The target is a head-to-tail stopper from Bacillota, and the sequence used here may cover just one domain of it. The binding site combines a patch of beta strands with the N-terminus and a loop that runs into a short helix.

Target sequence: MLTNASCTLYLAEKDRYRRLTAEAVHWEDTRGANVNKTGSTAVDSTTVYIPFSSLPSTALSEKVSGRDFIIRGIVEDDPETVPIRDIVAGHEAFTVTSVKKCDYGSPWMQHWEVGAK

The binder is a 113-residue nanobody (VHH), starting from: QVQLQESGGGLVQAGGSLRLSCAASGNLSSFFIMGWYRQAPGKEREFVAAIIRGGGANYADSVKGRFTISRDNAKNTVYLQMNSLKPEDTAVYYCASASDGYWGQGTQVTVSS

A model of the two together, with the target as the first chain:
């Protein structure tokens, strides 16, 4: 799989968060534009394609809680020592809205599809 | 709900060429990964080639340098150009979508020596 980014996931587990990183993913943004005279752009949503070589087929759940976050790039903050709200406030974090396990075909074709906004 | 239909198979002499087509009933641009597989009689279905939306492709070692996968999103079609065909390339060739596990019905390629 051709990849263009890395990412960090913060997954809610009861009253704690678990941090996962993926070194090689394909990150696709869908952008909206606030076209005032100042000309600014915001990212409305993203879809992240994560090959099983970057996160194994057992790493995620397709049952979305609405409390999980994904960030483009590697974020080192440990949620056990840095409150999740501070991690989210310090980065452009997206709330995970969908997770799909695509485990068909060859290993090269197998991946996670993570939708977020 | 996606339908995939392969075409372009047939009988060809060793060293010859064929181009397979895979027509998608849905919007092809919505499929991140499309691929080709093949199955010879008595053998398991094996990976041949795959292509992502941005055009990056991957090939099985046995076909590298001879086969080229491409996609034309405007025509909703994925292609497999097969050159320098060998008798061991004889198989039913299947088009597949990685995201949903959909497969076409297959097209027979027979390479005579």
């Amino acid at each position: 799989m051709l990849t263009n980014a890395s990412c960090t996931l913060y997954l809610a587990e009861k009253d704690r968060y678990r941090r996962l990183t993926a070194e090689a993913v394909h990150w696709e943004d869908t952008r909206g534009a606030n076209v005032n005279k100042t000309g600014s752009t915001a990212v409305d949503s993203t879809t992240v394609y994560i090959p099983f070589s970057s996160l194994p087929s057992t790493a995620l759940s397709e049952k979305v809680s609405g409390r999980d976050f994904i960030i483009r790039g590697i974020v080192e903050d440990d949620p056990e020592t840095v409150p999740i709200r501070d991690i989210v406030a310090g980065h452009e974090a997206f709330t995970v809205t969908s997770v799909k396990k695509c485990d068909y075909g060859s290993p090269w074709m197998q991946h996670w599809e993570v939708g977020a906004k | 709900q996606v339908q995939l239909q392969e075409s372009g198979g047939g009988l060809v002499q060793a060293g010859g060429s064929l181009r397979l087509s895979c027509a998608a009933s849905g919007n092809l641009s919505s499929f991140f990964i499309m691929g080709w597989y093949r199955q010879a009689p008595g053998k398991e279905r094996e990976f041949v080639a795959a292509i992502i939306r941005g055009g990056g492709a991957n090939y099985a070692d046995s076909v590298k340098g001879r086969f080229t996968i491409s996609r034309d999103n405007a025509k909703n079609t994925v292609y497999l150009q097969m050159n320098s065909l060998k008798p061991e390339d004889t198989a039913v060739y299947y088009c597949a979508s990685a995201s949903d596990g959909y497969w076409g019905q297959g097209t027979q390629v027979t390479v005579s020596s």

Numbering is sequential along each chain and follows no antibody scheme. Every complex here is a computed model, so the contacts and outcomes are predicted rather than measured.

At the start, all three binder CDRs meet the target, along with framework residues Tyr37 and Phe47. The target offers hydrophobic surface at Trp108 and Met109, rings at His26, Tyr49 and His111, and charges at Glu28, Lys100 and Glu113. Each variant is made from, and compared with, the best design so far, called the parent sequence.

## Variant 1: F32K+G101V

In the binder's CDR1, Phe32 rests against target Met1, His26 and Tyr49, while Gly101 in CDR3 grazes target Tyr104. The variant underperforms in silico, and no reliable pose emerges. Trading an aromatic ring for a flexible, charged chain plausibly costs packing, although the valine could also contribute.

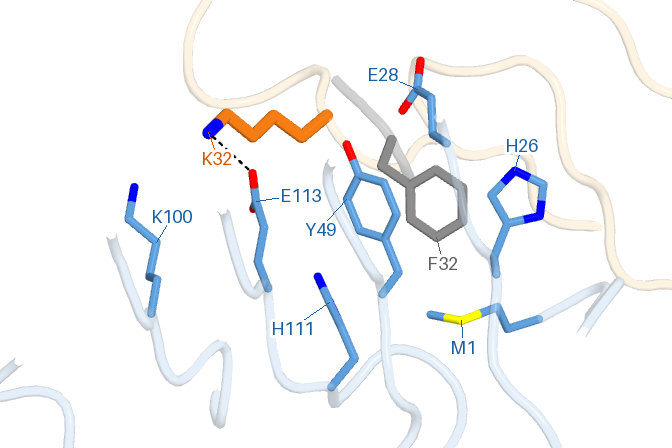
F32K, with the old side chain gray, the new one orange and target residues, including Met1, His26 and Tyr49, blue. Each close-up shows one of several predicted models, with close polar atoms joined by dashes; a bond that most other predictions lack is treated as absent in the text.

## Variant 2: F32L

This mutation changes only Phe32, replacing the ring beside target His26 and Tyr49 with a branched aliphatic group. The result is a poorer predicted binder that cannot be placed with confidence. Hydrophobicity alone seems insufficient here, perhaps because a flat ring fits the target's rings more closely.

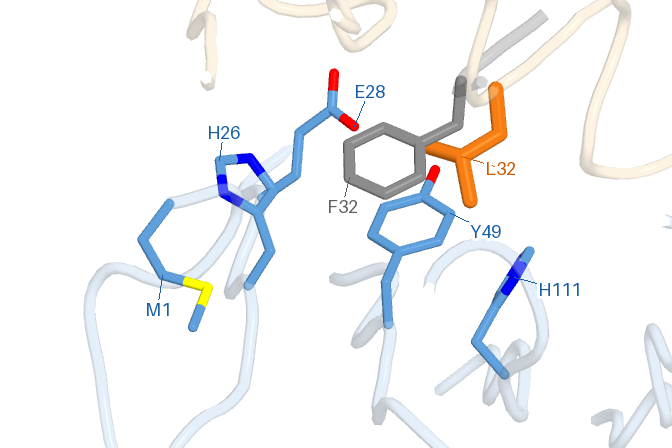
F32L beside target Met1, His26, Tyr49 and His111.

## Variant 3: I33L+S99M

Ile33 in CDR1 contacts target Met109 and His111. Ser99 in CDR3 hydrogen-bonds to target Glu113 and, through its own backbone, to target Lys100. The pair ranks far worse than the parent sequence, with no dependable pose. Leucine moves a branch point and methionine puts a long chain in place of a small polar one, so either might disturb the fit.

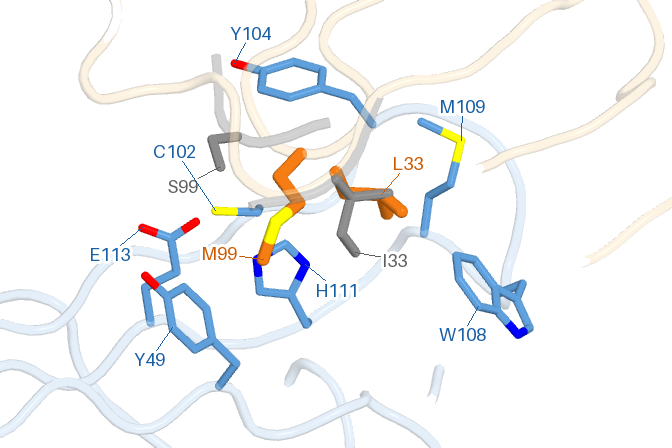
I33L+S99M overlaid on the parent's pose, near target Cys102, Met109, His111 and Glu113.

## Variant 4: G35N+G101E

Both binder glycines make only marginal contact, Gly35 in CDR1 with target Met109 and Gly101 with target Tyr104. This variant is a poorer predicted binder, and its placement is uncertain. Adding side chains can crowd neighbors or restrict the backbone, but no contacts are available to explain the result.

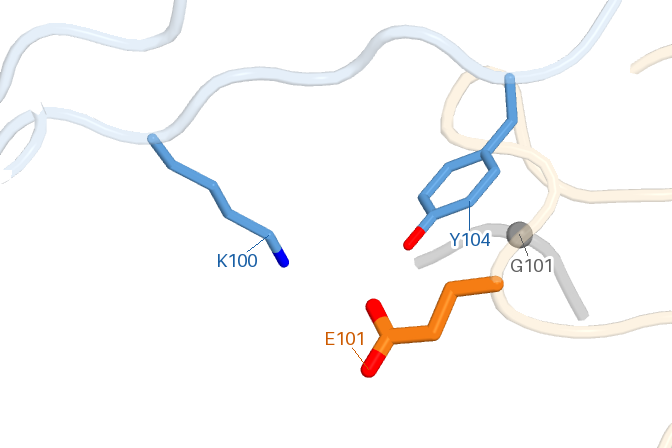
G101E overlaid on the parent's pose, with target Lys100 and Tyr104.

## Variant 5: R53S+N58Y

In CDR2, Arg53 forms a salt bridge with target Glu28, and Asn58 lies against target Trp108. Changing both gives a variant that ranks worse and lacks a convincing pose. Serine cannot supply the charge pair, which is a plausible cost, though the bulkier tyrosine may matter too.

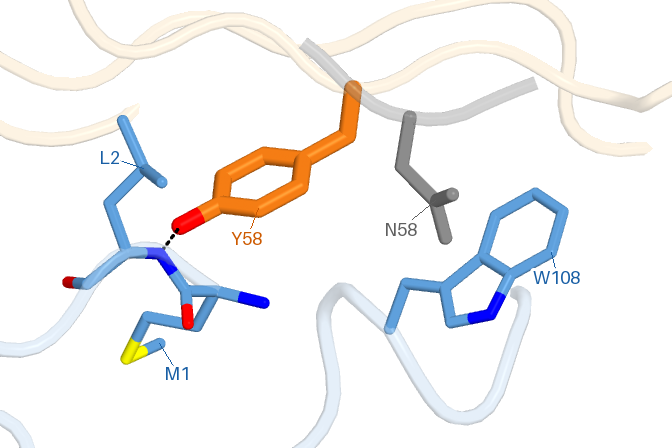
N58Y near target Met1, Leu2 and Trp108.

## Variant 6: G56S

Gly56 in CDR2 sits at the edge of the interface, just brushing target Leu2 and Trp108. With serine there, the design outperforms the parent sequence in silico, so G56S is carried forward. Serine touches the same residues just as lightly, leaving the gain unexplained by contacts. One possibility is that it makes the loop less flexible.

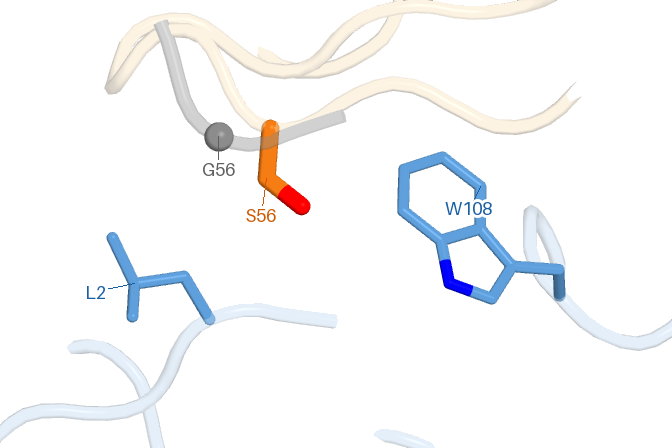
G56S beside target Leu2 and Trp108.

## Variant 7: I52L+A57V

Ile52 in CDR2 packs against target Leu2 and Trp108, while binder Ala57 only skims that tryptophan. The variant underperforms in silico and has no trustworthy pose. Both mutations preserve hydrophobic character, which suggests that side-chain shape or bulk matters in this stretch of CDR2.

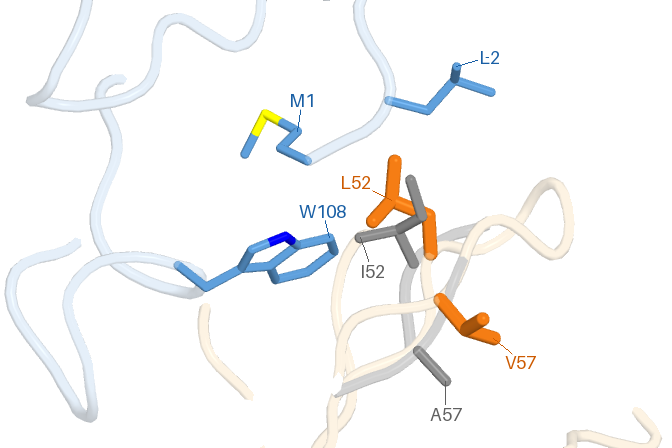
I52L+A57V with target Met1, Leu2 and Trp108.

## Variant 8: S99I+G101E

These CDR3 mutations replace Ser99, which hydrogen-bonds to target Lys100 and Glu113, and Gly101, which lies near target Tyr104. The outcome is a far poorer predicted binder with unresolved placement. Isoleucine may be too bulky for position 99, echoing methionine in variant 3, but its effect cannot be separated from the glutamate's.

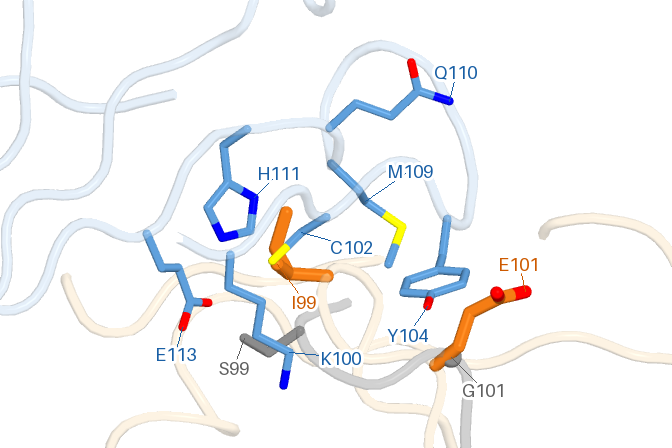
S99I+G101E overlaid on the parent's pose, near target Lys100, Cys102, Tyr104 and Glu113.

## Variant 9: F32W+S99D

Binder Phe32, against target Met1, His26 and Tyr49, becomes a larger aromatic, and Ser99, the partner of target Glu113, becomes acidic. Together they rank far worse, and the complex cannot be modeled confidently. Tryptophan could overfill its space, while aspartate adds both bulk and a negative charge near a glutamate.

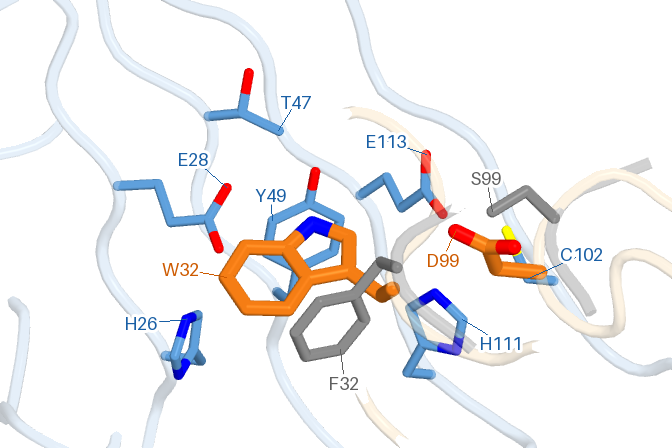
F32W+S99D overlaid on the parent's pose, among target His26, Tyr49, His111 and Glu113.

## Variant 10: I33V+S56G

Binder Ile33, which contacts target Met109 and His111, is shortened by a carbon, and Ser56, lightly touching target Leu2 and Trp108, reverts to glycine. The variant ranks about the same, so the parent sequence stays.

Val33 now meets target Trp108 and Met109, while Gly56 remains peripheral. Binder Phe32 reaches target His111, Arg53 hydrogen-bonds to target Tyr49, and Ala98 forms a backbone-to-backbone bond with target Asp103. In exchange, binder Phe47 leaves target Met109 and Ser99 loses its bonds to target Lys100 and Glu113. Since serine ranks above glycine in variant 6, valine may be offsetting the reversion.

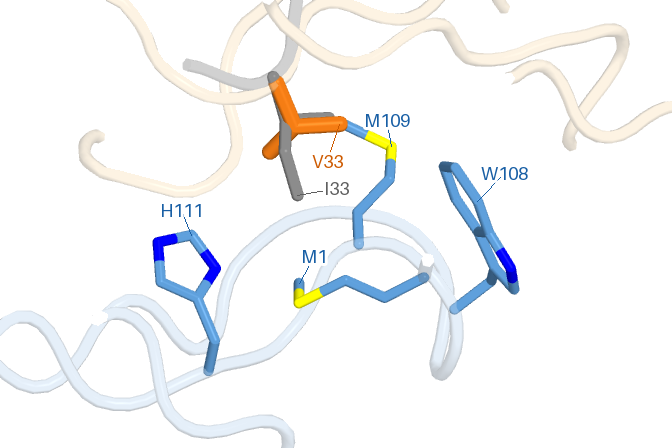
I33V with target Met1, Trp108, Met109 and His111.

## Variant 11: S29N+R53N

Ser29 in CDR1 has glancing contact with target Tyr49 and Glu113, whereas Arg53 lies along target Glu28 and forms the salt bridge. With asparagine at both positions, the design underperforms heavily in silico and gives no reliable pose. As in variant 5, losing the charge pair is a reasonable suspect, though neither variant isolates it.

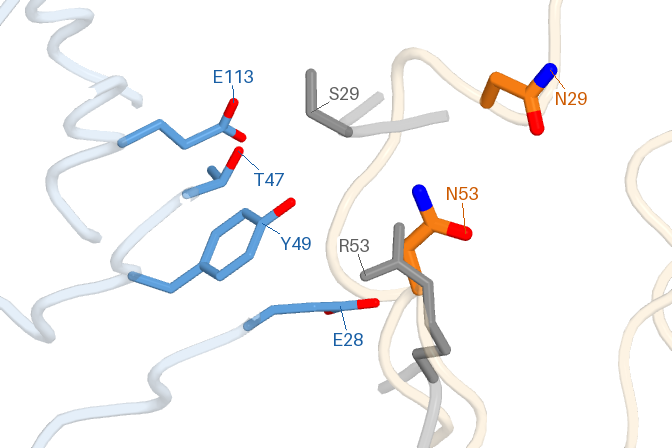
S29N+R53N near target Glu28, Thr47, Tyr49 and Glu113.

## Variant 12: I52V+N58S

Two CDR2 side chains shrink: Ile52, which contacts target Leu2 and Trp108, and Asn58, which also rests on Trp108. This combination ranks worse than the parent sequence. Both new residues still meet the tryptophan, but Val52 no longer reaches target Leu2. The smaller pair probably covers this hydrophobic patch less completely.

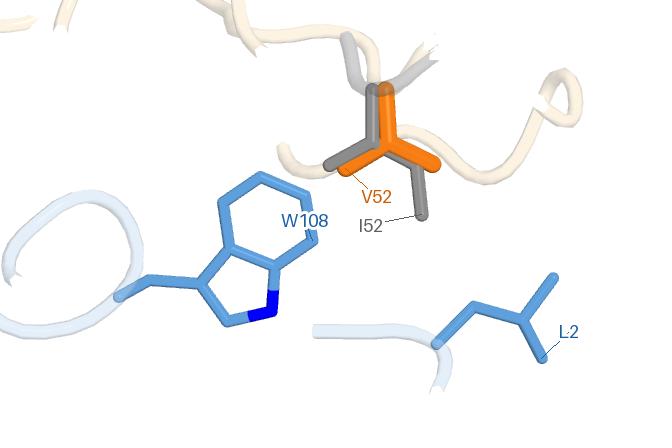
I52V beside target Leu2 and Trp108.

## Variant 13: N58K+A98S

Binder Asn58 sits against target Trp108, and Ala98 in CDR3 against target Met109. The variant is a poorer predicted binder, without a well-defined pose. A charge beside the tryptophan or a hydroxyl beside the methionine could be costly if it gives up water without finding a polar partner.

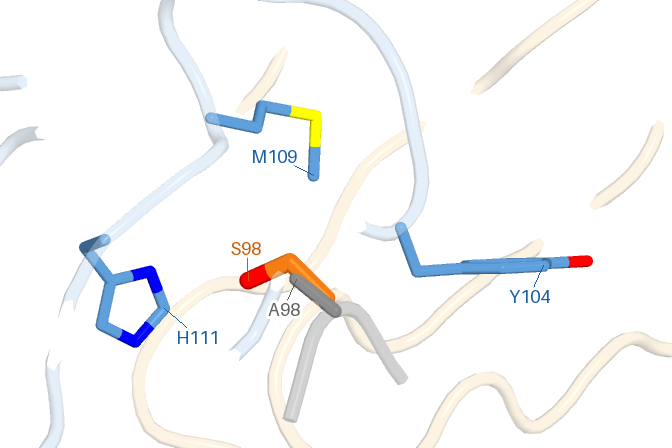
A98S near target Tyr104, Met109 and His111.

## Variant 14: I33V+S56D

Binder Ile33, against target Met109 and His111, becomes valine, and Ser56, on the fringe of target Leu2 and Trp108, becomes aspartate. This is a better predicted binder, and both mutations enter the parent sequence.

Val33 keeps contact with target Met109. Asp56 settles against target Met1 and Leu2 and hydrogen-bonds to the Leu2 backbone. Binder Phe32, Arg53 and Ala98 gain the same contacts as in variant 10, while Ile52 leaves target Leu2 and Ser99 loses its bond to target Glu113. Only position 56 differs from variant 10, which points to an advantage for aspartate over glycine, probably because it anchors the target's N-terminus.

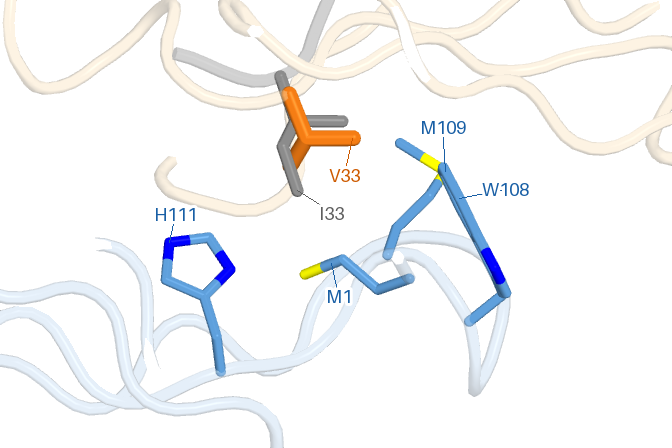
I33V among target Met1, Trp108, Met109 and His111.

## Variant 15: G54S+S97I

Gly54 in CDR2 has no consistent target contact, and Ser97 in CDR3 only grazes target Tyr104 and Met109. The variant outperforms the parent sequence by a wide margin in silico, and both mutations are kept.

The new contacts are faint: Ser54 brushes target His26, and Ile97 skims target Tyr104, Gly105 and Met109. Binder Tyr37 even loses its packing with target Met109, and binder Asp100 its salt bridge with target Lys100. Contacts therefore do not explain the gain. Either mutation might help hold its loop in a suitable shape.

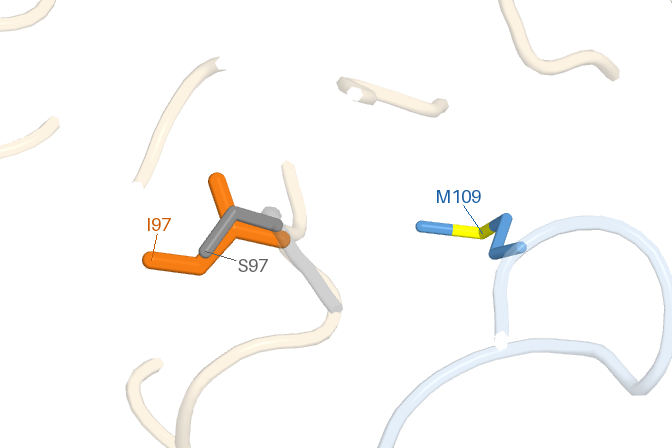
S97I next to target Met109.

## Variant 16: G101Q

Binder Gly101, barely in reach of target Tyr104, receives a long, neutral, polar side chain. The ranking is essentially unchanged, and the parent sequence keeps glycine. Gln101 does lie against the tyrosine, but the added contact may only repay the cost of ordering a flexible side chain.

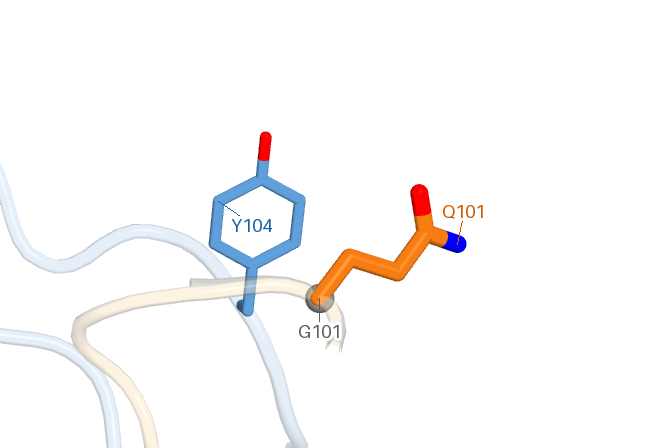
G101Q next to target Tyr104.

## Variant 17: I52H+D56F

In the current parent sequence, Ile52 contacts target Met1, His26 and Trp108, while Asp56 touches target Met1 and Leu2 and bonds to the latter's backbone. The variant ranks far worse, with no credible pose. Phenylalanine's side chain cannot make that hydrogen bond, and histidine brings a polar ring to a largely hydrophobic patch, so either could be responsible.

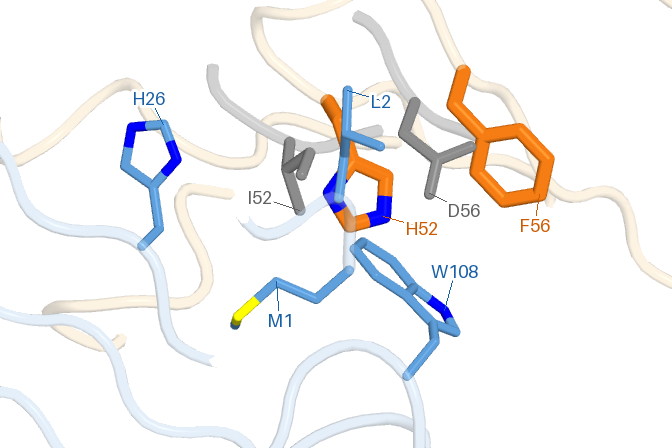
I52H+D56F with target Met1, Leu2, His26 and Trp108.

## Variant 18: S30T+F32D

In CDR1, Ser30 lightly touches target Glu113, and Phe32 nests among target His26, Tyr49 and His111. These mutations yield a far poorer predicted binder whose placement is uncertain. Aspartate removes the ring and adds negative charge near target Glu28 and Glu113, a likely penalty, although S30T is not tested alone.

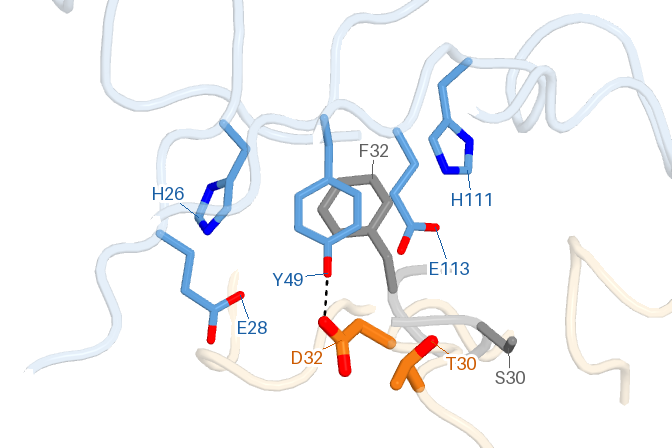
S30T+F32D among target His26, Glu28, Tyr49, His111 and Glu113.

## Variant 19: F32L

Leucine again replaces binder Phe32, now in a background where the ring contacts target His26, Tyr49 and His111. The variant underperforms by a large margin in silico and has no dependable pose. As a single mutation, it isolates position 32 and supports the idea that this site prefers phenylalanine's flat ring.

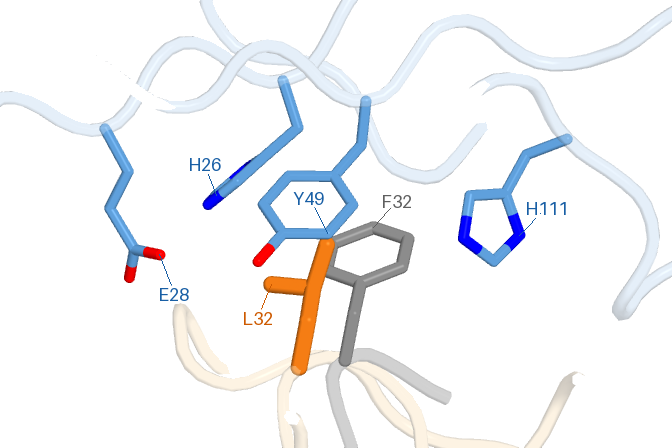
F32L beside target His26, Glu28, Tyr49 and His111.

## The resulting design and what the target favors

The best design overall carries I33V+G54S+G56D+S97I and ranks far better than the start, with a confidently predicted interface.

Final sequence: QVQLQESGGGLVQAGGSLRLSCAASGNLSSFFVMGWYRQAPGKEREFVAAIIRSGDANYADSVKGRFTISRDNAKNTVYLQMNSLKPEDTAVYYCAIASDGYWGQGTQVTVSS

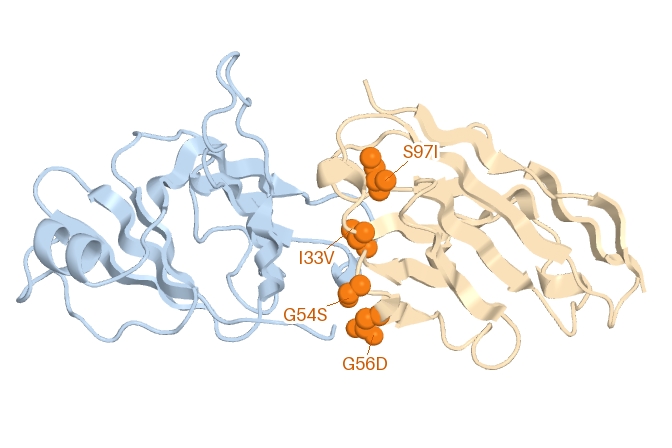
The whole final complex, with the target pale blue, the binder pale orange and side chains that differ from the start as orange spheres.

The predictions favor phenylalanine at binder position 32, set among target His26, Tyr49 and His111. Nearby they appear to favor a long, positive side chain at 53, where arginine pairs with target Glu28 and hydrogen-bonds to Tyr49. Binder Ser29 adds a hydrogen bond to target Glu113.

Around target Trp108 and Met109, the favored surface is compact and mostly nonpolar, made of binder Val33, Ala50, Ile52 and Ala98, with neutral Asn58 alongside. Backbone hydrogen bonds secure the edges: binder Asp56 reaches target Leu2, Tyr37 reaches target Ser106, and Ala98 pairs with target Asp103 and Tyr104. Binder Ser54 and Ile97 are favored as a pair despite little direct contact.

Binder position 99, which ends up against target Cys102, seems best kept small. Every variant with a larger residue there ranks far worse, though always with a second mutation, whereas serine's original hydrogen bonds can disappear without a drop in rank. The predictions argue most directly against replacing Phe32. On the weaker evidence of paired mutations, they also discourage removing the charge at 53, reshaping Ile52, replacing Asn58 or putting a bulky aromatic at 56.